# Tuning a minibinder against bacterial single-stranded DNA-binding protein

The surface covered by this 77-residue helical minibinder is a stretch of β-sheet and adjoining loops on bacterial single-stranded DNA-binding protein, with a mix of hydrophobic, polar and charged side chains. All structures and binding changes here were computed, not observed experimentally.

Target sequence: MINNVVIIGRIANDPELKETTTGKMVTNVTLAVSRSFKNIKGEYETDFVTCTLWSGIAKSTVEHCEKGHLVGVKGRLQTRNYEDKEGKRIYVTEVIAERVTFLNASRNEISYQNELDNEIDDHLTVADK

Starting binder: DPEIEEMSHQFVYLFMMDNPPERARRVFYEGTATVAEYARELRKYWPSASDDELDRAGRMLKKNGPNMYLQMVRLLQ

The predicted pose of the binder on its target:
């Protein structure tokens, strides 16, 4: 019962929110994932991995993410198949996102910590004296 | 440089998978590692990296470790 995928990559296209025929919200996000090793030309190659996002995750990702953003996706592999217009059976393996987290190393943790410290100091230093 | 940020986040993930939670918190959140120590550990996960790439990633981890650690914890919860 273990089916777990973790992917870190950059959004390759601006997310677009779509609605299925059953009224569910969905977006497909392709992540550009750099390989950690160089090819014979000395270059890092990129894998393009499409993730399917449903409902609240889809809405949140469309609202807060755009092309070029670095994100983490935790999800599962899921399979489906369908028949194309020529009668051919097409088999698909997808990444279904269960969590998407914006990854930005440059966000200043010191700035947030200073704001928190000031807020705590106000609460803690308000003494009955 | 996009590879530096990507590999630095990947390193936080991989280190967290290979180590006890308390150790990962100390290394990244409490900042007990030096830039050189980060670079040495990064080489294990990123063997193709140049010395410049390792130094840049190590500096990013030293400066931004707490934020990167918390982001990874949120992803993996």
């Amino acid at each position: 019962m273990i089916n777990n995928v973790v992917i870190i990559g950059r959004i390759a296209n601006d997310p677009e929110l779509k609605e299925t025929t059953t009224g569910k919200m969905v977006t497909n996000v392709t992540l550009a994932v750099s390989r950690s090793f160089k090819n014979i030309k000395g270059e890092y190659e990129t894998d393009f991995v499409t993730c399917t996002l449903w409902s609240g995750i889809a809405k949140s990702t469309v609202e807060h993410c755009e092309k070029g953003h670095l994100v983490g996706v935790k999800g599962r592999l899921q399979t489906r198949n369908y028949e194309d217009k020529e009668g051919k059976r097409i088999y698909v393996t997808e990444v279904i996102a269960e969590r998407v987290t914006f990854l930005n190393a440059s966000r200043n943790e010191i700035s947030y910590q200073n704001e928190l410290d000031n807020e705590i100091d106000d609460h803690l230093t308000v003494a009955d004296k | 440089d996009p590879e530096i940020e990507e590999m630095s986040h990947q390193f936080v993930y991989l280190f967290m998978m290979d180590n006890p939670p308390e150790r990962a918190r100390r290394v990244f959140y409490e900042g007990t590692a030096t830039v050189a120590e980060y670079a040495r550990e990064l080489r294990k996960y990123w063997p193709s990296a140049s010395d410049d790439e390792l130094d840049r990633a190590g500096r990013m981890l030293k400066k931004n470790g707490p934020n990167m650690y918390l982001q990874m914890v949120r992803l993996l919860q």

Each round mutated the best design so far, the template, and was compared with it. Mutated residues always belong to the binder, and their contact partners to the target.

## Round 1: Y45R, A49E, E53A, L75K

In helix 4, L75 lay against target G72, V73, K74, R99 and T101, and E53 hydrogen-bonded to Y44. Y45 and A49 grazed target S36 and Y44, respectively. The mutations were predicted to be strongly deleterious, and no reliable binding mode emerged. Burying a lysine near target K74 and R99 is a plausible cause, though it was not isolated.

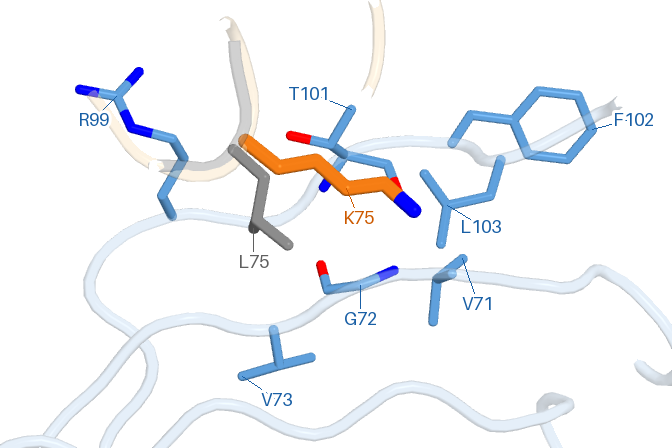
L75K overlaid on the earlier pose, with the old side chain gray, the new one orange, and target residues including G72, R99 and T101 blue. Dashes in these pictures mark polar contacts in a single prediction; the text goes by what most predictions agree on, which may be fewer bonds.

## Round 2: E3D, R74E

E3, in the N-terminal loop, touched target Y44. R74 in helix 4 contacted T101 and made a backbone hydrogen bond to R99. Predicted affinity was much higher, and this became the template. D3 formed a salt bridge with target R10, while E74 kept only the T101 contact. The bridge may have helped, as may the charge reversal near a basic part of the sheet.

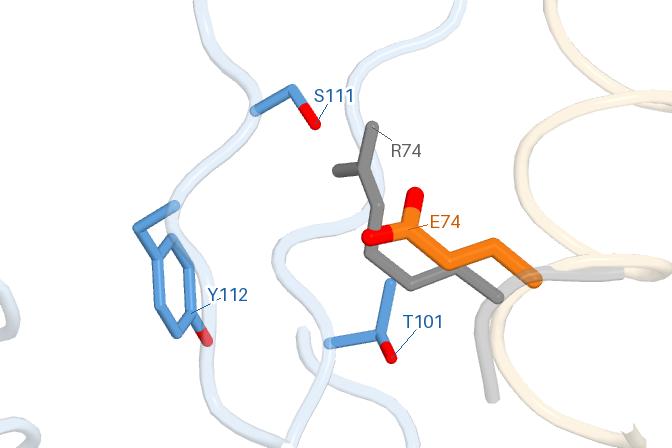
R74E with target T101, S111 and Y112.

## Round 3: W46K, Q71V

Loop residue W46 rested on target S36. Q71 in helix 4 contacted L103 and N104, hydrogen-bonding to the latter's backbone. The variant was a far poorer predicted binder. K46 still reached S36, but V71 retained only L103. Valine's side chain cannot hydrogen-bond, a likely cost, although W46K may have contributed.

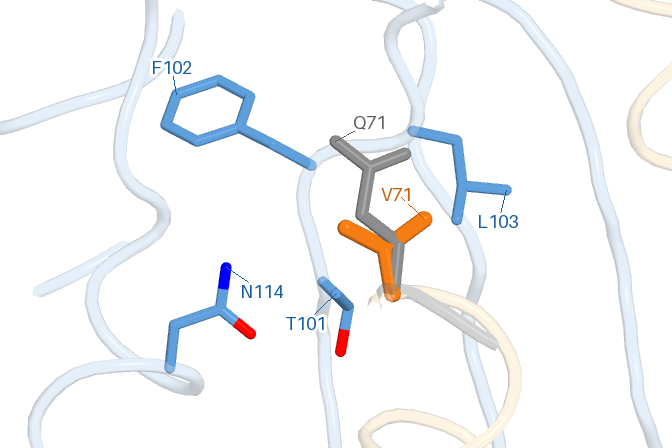
Q71V near target T101, F102 and L103, with the old binder overlaid on the new pose.

## Round 4: H9F

H9 in helix 1 sat against target L70 and L103. The mutation was predicted to boost binding and was carried forward. F9 kept both leucines and added I8, N104 and A105. A nonpolar ring probably suited this greasy patch better than histidine, whose nitrogens are costly to bury without partners.

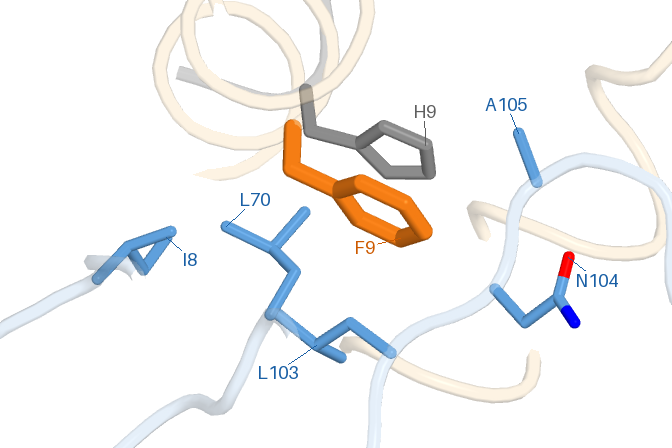
H9F among target I8, L70, L103, N104 and A105.

## Round 5: W46F, M60I, K62R, N64Y

W46 contacted target S36 and Y44, hydrogen-bonding to the latter. In helix 4, M60 and N64 touched A105, while K62 had no consistent partner. The predicted effect was positive, and all four entered the template.

Y64 covered target A105 and S106, F46 kept S36, I60 only brushed A105, and R62 stayed unengaged. Binder E53 also gained a salt bridge to K38. That bridge or tyrosine's broader footprint could explain the gain, but no mutation can be credited alone.

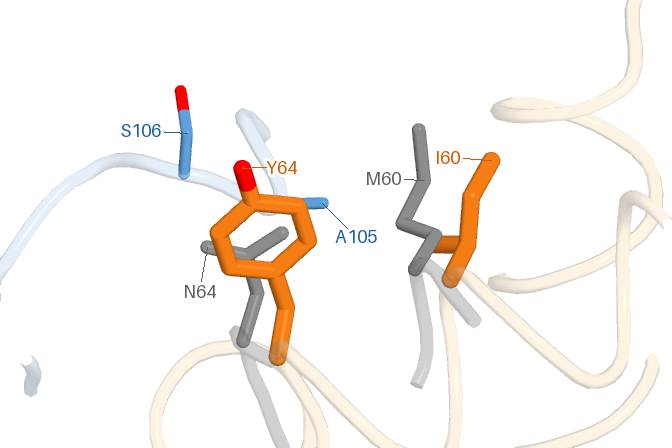
N64Y and M60I beside target A105 and S106.

## Round 6: E53Y

E53 paired with target K38 and hydrogen-bonded to Y44. Tyrosine here was predicted to diminish binding. Y53 found no lasting contact, suggesting that this target loop favored a carboxylate over a bulky neutral ring.

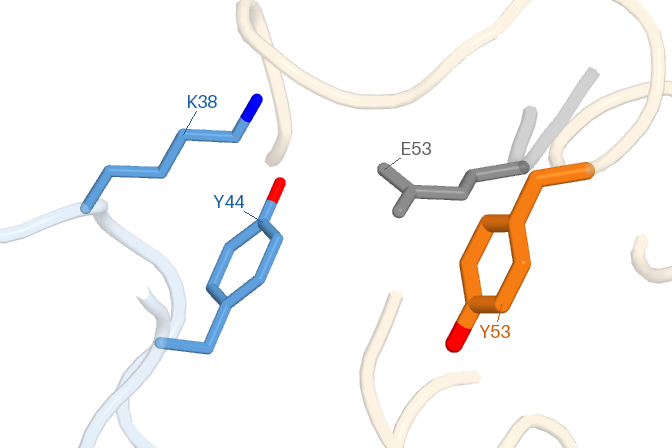
E53Y with target K38 and Y44.

## Round 7: I60L, N67S, Q71R, L75I

Along helix 4, I60 skimmed target A105, and N67 hydrogen-bonded to the A105 and R107 backbone. Q71 touched L103 and R107 and bonded to N104 and E109, while L75 covered the sheet around G72. Predicted affinity was much lower. L60 lost contact, S67 only grazed A105, R71 kept just L103, and I75 gave up V73, K74 and R99 while gaining L103. Lost hydrogen bonds and altered packing probably combined.

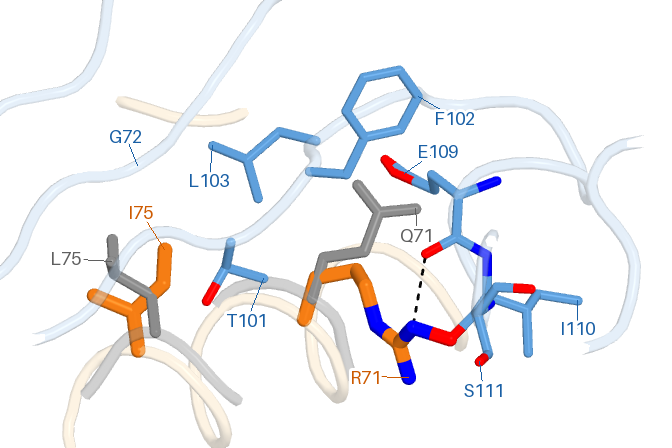
Q71R and L75I with target G72, T101, L103 and E109.

## Round 8: P66F, L75Q

P66 in helix 4 had no regular target contact, whereas L75 lay over G72, V73, K74 and T101. The pair had a strongly negative predicted effect. F66 remained unengaged, and Q75 hydrogen-bonded to G72 and T101. Those bonds may not have repaid the loss of leucine's hydrophobic fit, though replacing proline could also have changed the helix.

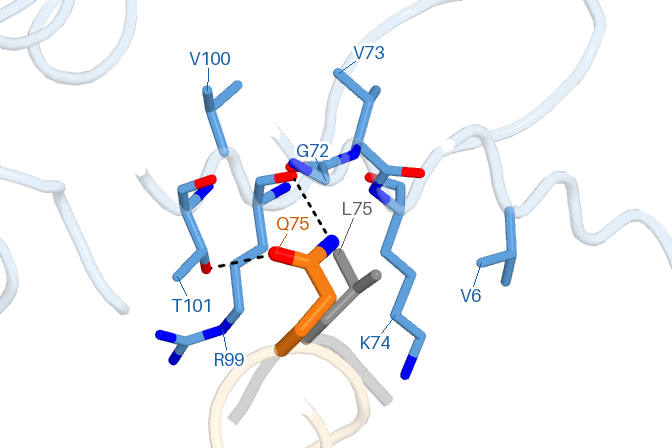
L75Q against target G72, V73, K74, R99 and T101.

## Round 9: Y64W, M68V, Q71Y, M72W

In helix 4, Y64 and M68 touched target A105, Q71 bonded to N104 and E109, and M72 contacted I8. This combination was predicted to diminish binding sharply. The binder could not be placed with confidence, so no contacts explain the result, but three enlarged side chains may have crowded the interface.

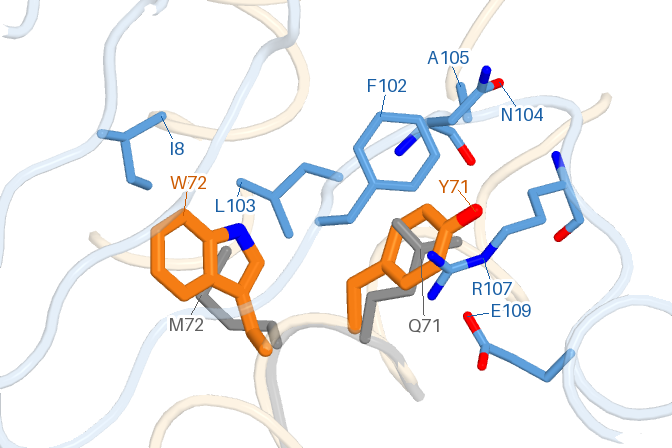
Q71Y and M72W overlaid on the earlier pose, near target I8, L103, N104 and E109.

## Round 10: E5V, S48E

E5 in helix 1 formed a salt bridge with target R10, touched L70 and hydrogen-bonded to the A105 backbone. Loop residue S48 lay against F37 and K38. The result was a poorer predicted binder. V5 touched only Y112, and although E48 bonded to the K38 backbone, binder E53 lost both partners. The missing salt bridges were a likely cost.

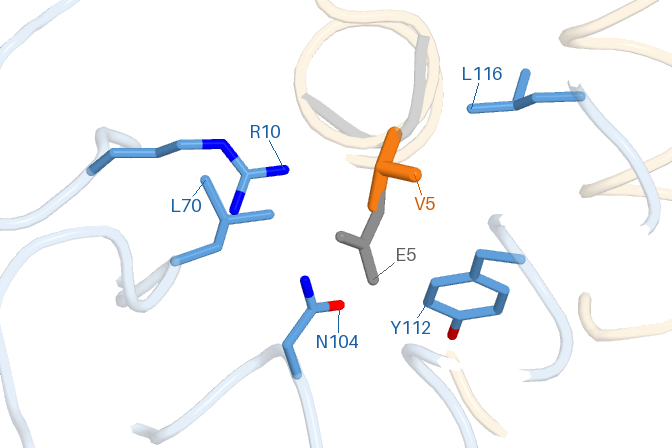
E5V with target R10, L70 and Y112, with the old binder overlaid on the new pose.

## Round 11: E6F

E6 in helix 1 touched target L70 and hydrogen-bonded to the side chain and backbone of S34. The mutation was predicted to be deleterious. F6 contacted I8, G9, S34 and L70 but made no hydrogen bonds. Extra packing apparently could not replace a well-matched polar interaction.

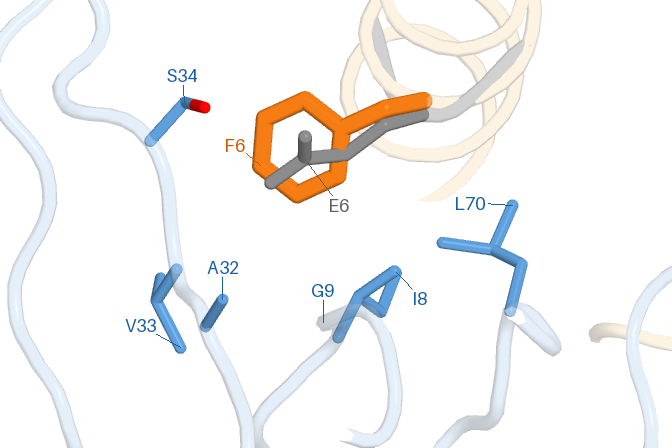
E6F with target I8, G9, S34 and L70.

## Round 12: E5D, Y45K, P47Y, E53Q

E5 and E53 held the salt bridges to target R10 and K38, while Y45 in helix 3 and P47 in the next loop only brushed S36 and F37. Predicted affinity was lower. K45 and Y47 remained peripheral, D5 scarcely reached R10, and Q53 merely grazed Y44. Shortening one glutamate and neutralizing the other removed both bridges, which probably explains the drop.

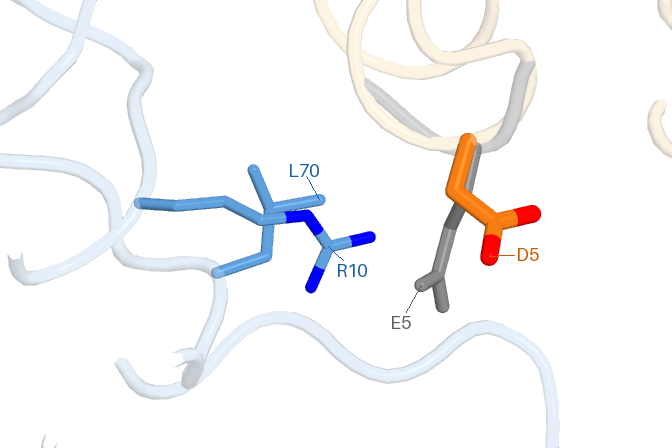
E5D near target R10 and L70, with the old binder overlaid on the new pose.

## Round 13: F9Y, I60M, N67Q, Q77Y

F9 occupied the target's L70/L103 patch, I60 skimmed A105, N67 bonded to the A105 and R107 backbone, and the backbone of terminal Q77 bonded to R99. The predicted effect was negative. Y9 stayed on the patch and hydrogen-bonded to the N104 and A105 backbone, and M60 grazed S106. Q67 and Y77 lost their predecessors' hydrogen bonds. Binder E5 and Q71 also lost their backbone partners, so the new hydroxyl may have competed with them, though its effect was not isolated.

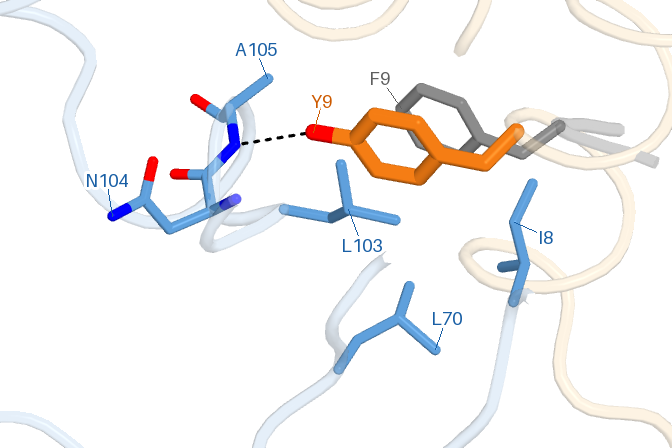
F9Y among target I8, L70, L103, N104 and A105.

## Round 14: F9H

F9 contacted target L70, L103, N104 and A105. Restoring histidine gave a much poorer predicted binder. H9 reached only the leucines, and binder E53 lost K38 and Y44. Together with round 4, this pointed to a preference for a nonpolar ring.

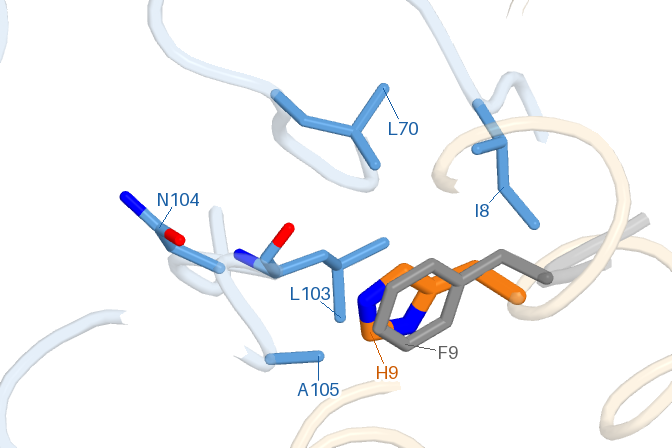
F9H with target I8, L70, L103, N104 and A105.

## Round 15: Q10R, Y13I, F46I, E53D

Q10 and Y13 in helix 1 rested on target I8 and V6, respectively. F46 touched S36, and E53 held K38 and Y44. The set was predicted to be highly deleterious. I13 and I46 kept their partners, but the binder shifted, its new arginine bonded to the S34 backbone, and D53 disengaged. Binder E6 lost its bond to the S34 side chain, so both the shift and the shorter acid may have mattered.

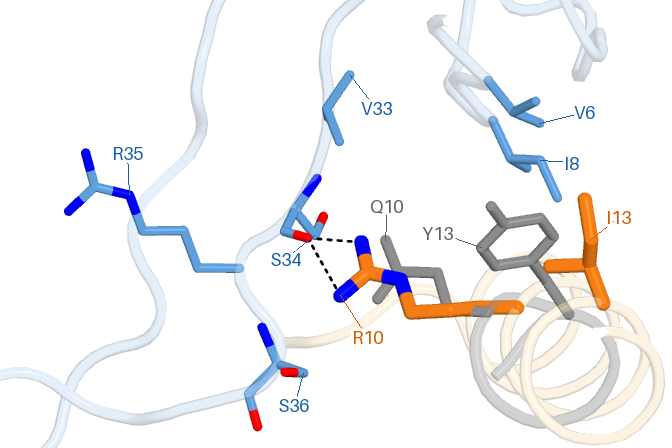
Q10R and Y13I with target V6, I8, S34 and S36.

## Round 16: N67D

N67 hydrogen-bonded to the backbone of target A105 and R107. The mutation was predicted to be neutral, and the template stayed unchanged. D67 bonded to N108 instead, while target E109 switched its hydrogen bond from binder Q71 to Y64. These exchanges seem to have roughly canceled.

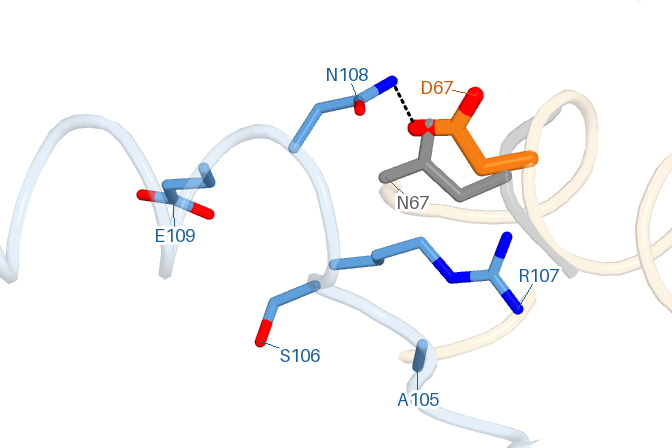
N67D beside target A105, R107, N108 and E109.

## Round 17: Q71L

Q71 touched target L103 and R107 and hydrogen-bonded to E109 and the N104 backbone. With leucine, predicted affinity was far lower. L71 contacted T101, L103 and N108 without hydrogen bonds, and binder N67 lost its bond to R107. The amide had probably anchored this target loop in a way that hydrophobic contact could not.

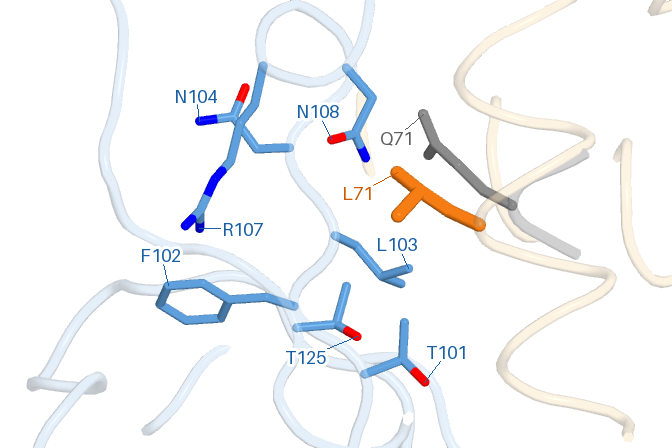
Q71L with target T101, L103, N104 and N108.

## The final design and what the predictions favored

The round 5 template was the best overall and a much better predicted binder than the start. It carried E3D, H9F, W46F, M60I, K62R, N64Y and R74E.

Final binder: DPDIEEMSFQFVYLFMMDNPPERARRVFYEGTATVAEYARELRKYFPSASDDELDRAGRILRKYGPNMYLQMVELLQ

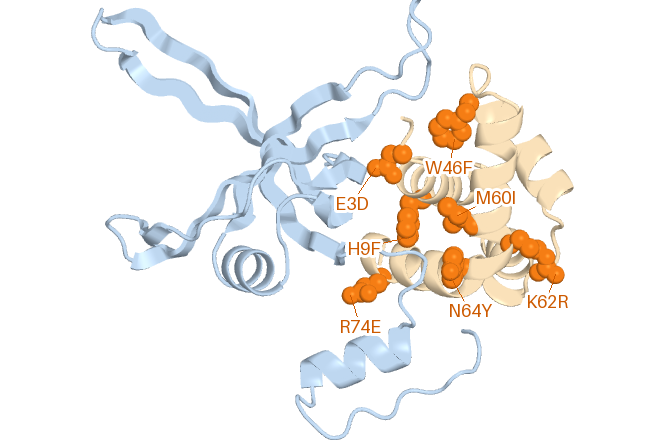
The final complex, with the target pale blue, the binder pale orange and side chains changed from the start as orange spheres.

The predictions favored hydrophobic anchors on the sheet, surrounded by specific polar contacts. The clearest anchor was phenylalanine at binder position 9, against target L70 and L103. Leucine at 75 appeared to be another, since every variant replacing it had much lower predicted affinity, although all carried other mutations.

Among polar residues, single mutations supported glutamine at 71 for target N104 and E109, glutamate at 6 for S34, and glutamate at 53 for K38 and Y44. Binder D3 and E5 facing target R10, along with Y64 and E74, were favored only in combinations. Position 67 accepted asparagine or aspartate.

The predictions argued against swapping the polar residues at 6, 53 and 71 for hydrophobic or aromatic ones, even when packing increased. Less certainly, they disfavored shortening the glutamates at 5 and 53, putting polar side chains at 75, and enlarging several helix 4 residues at once.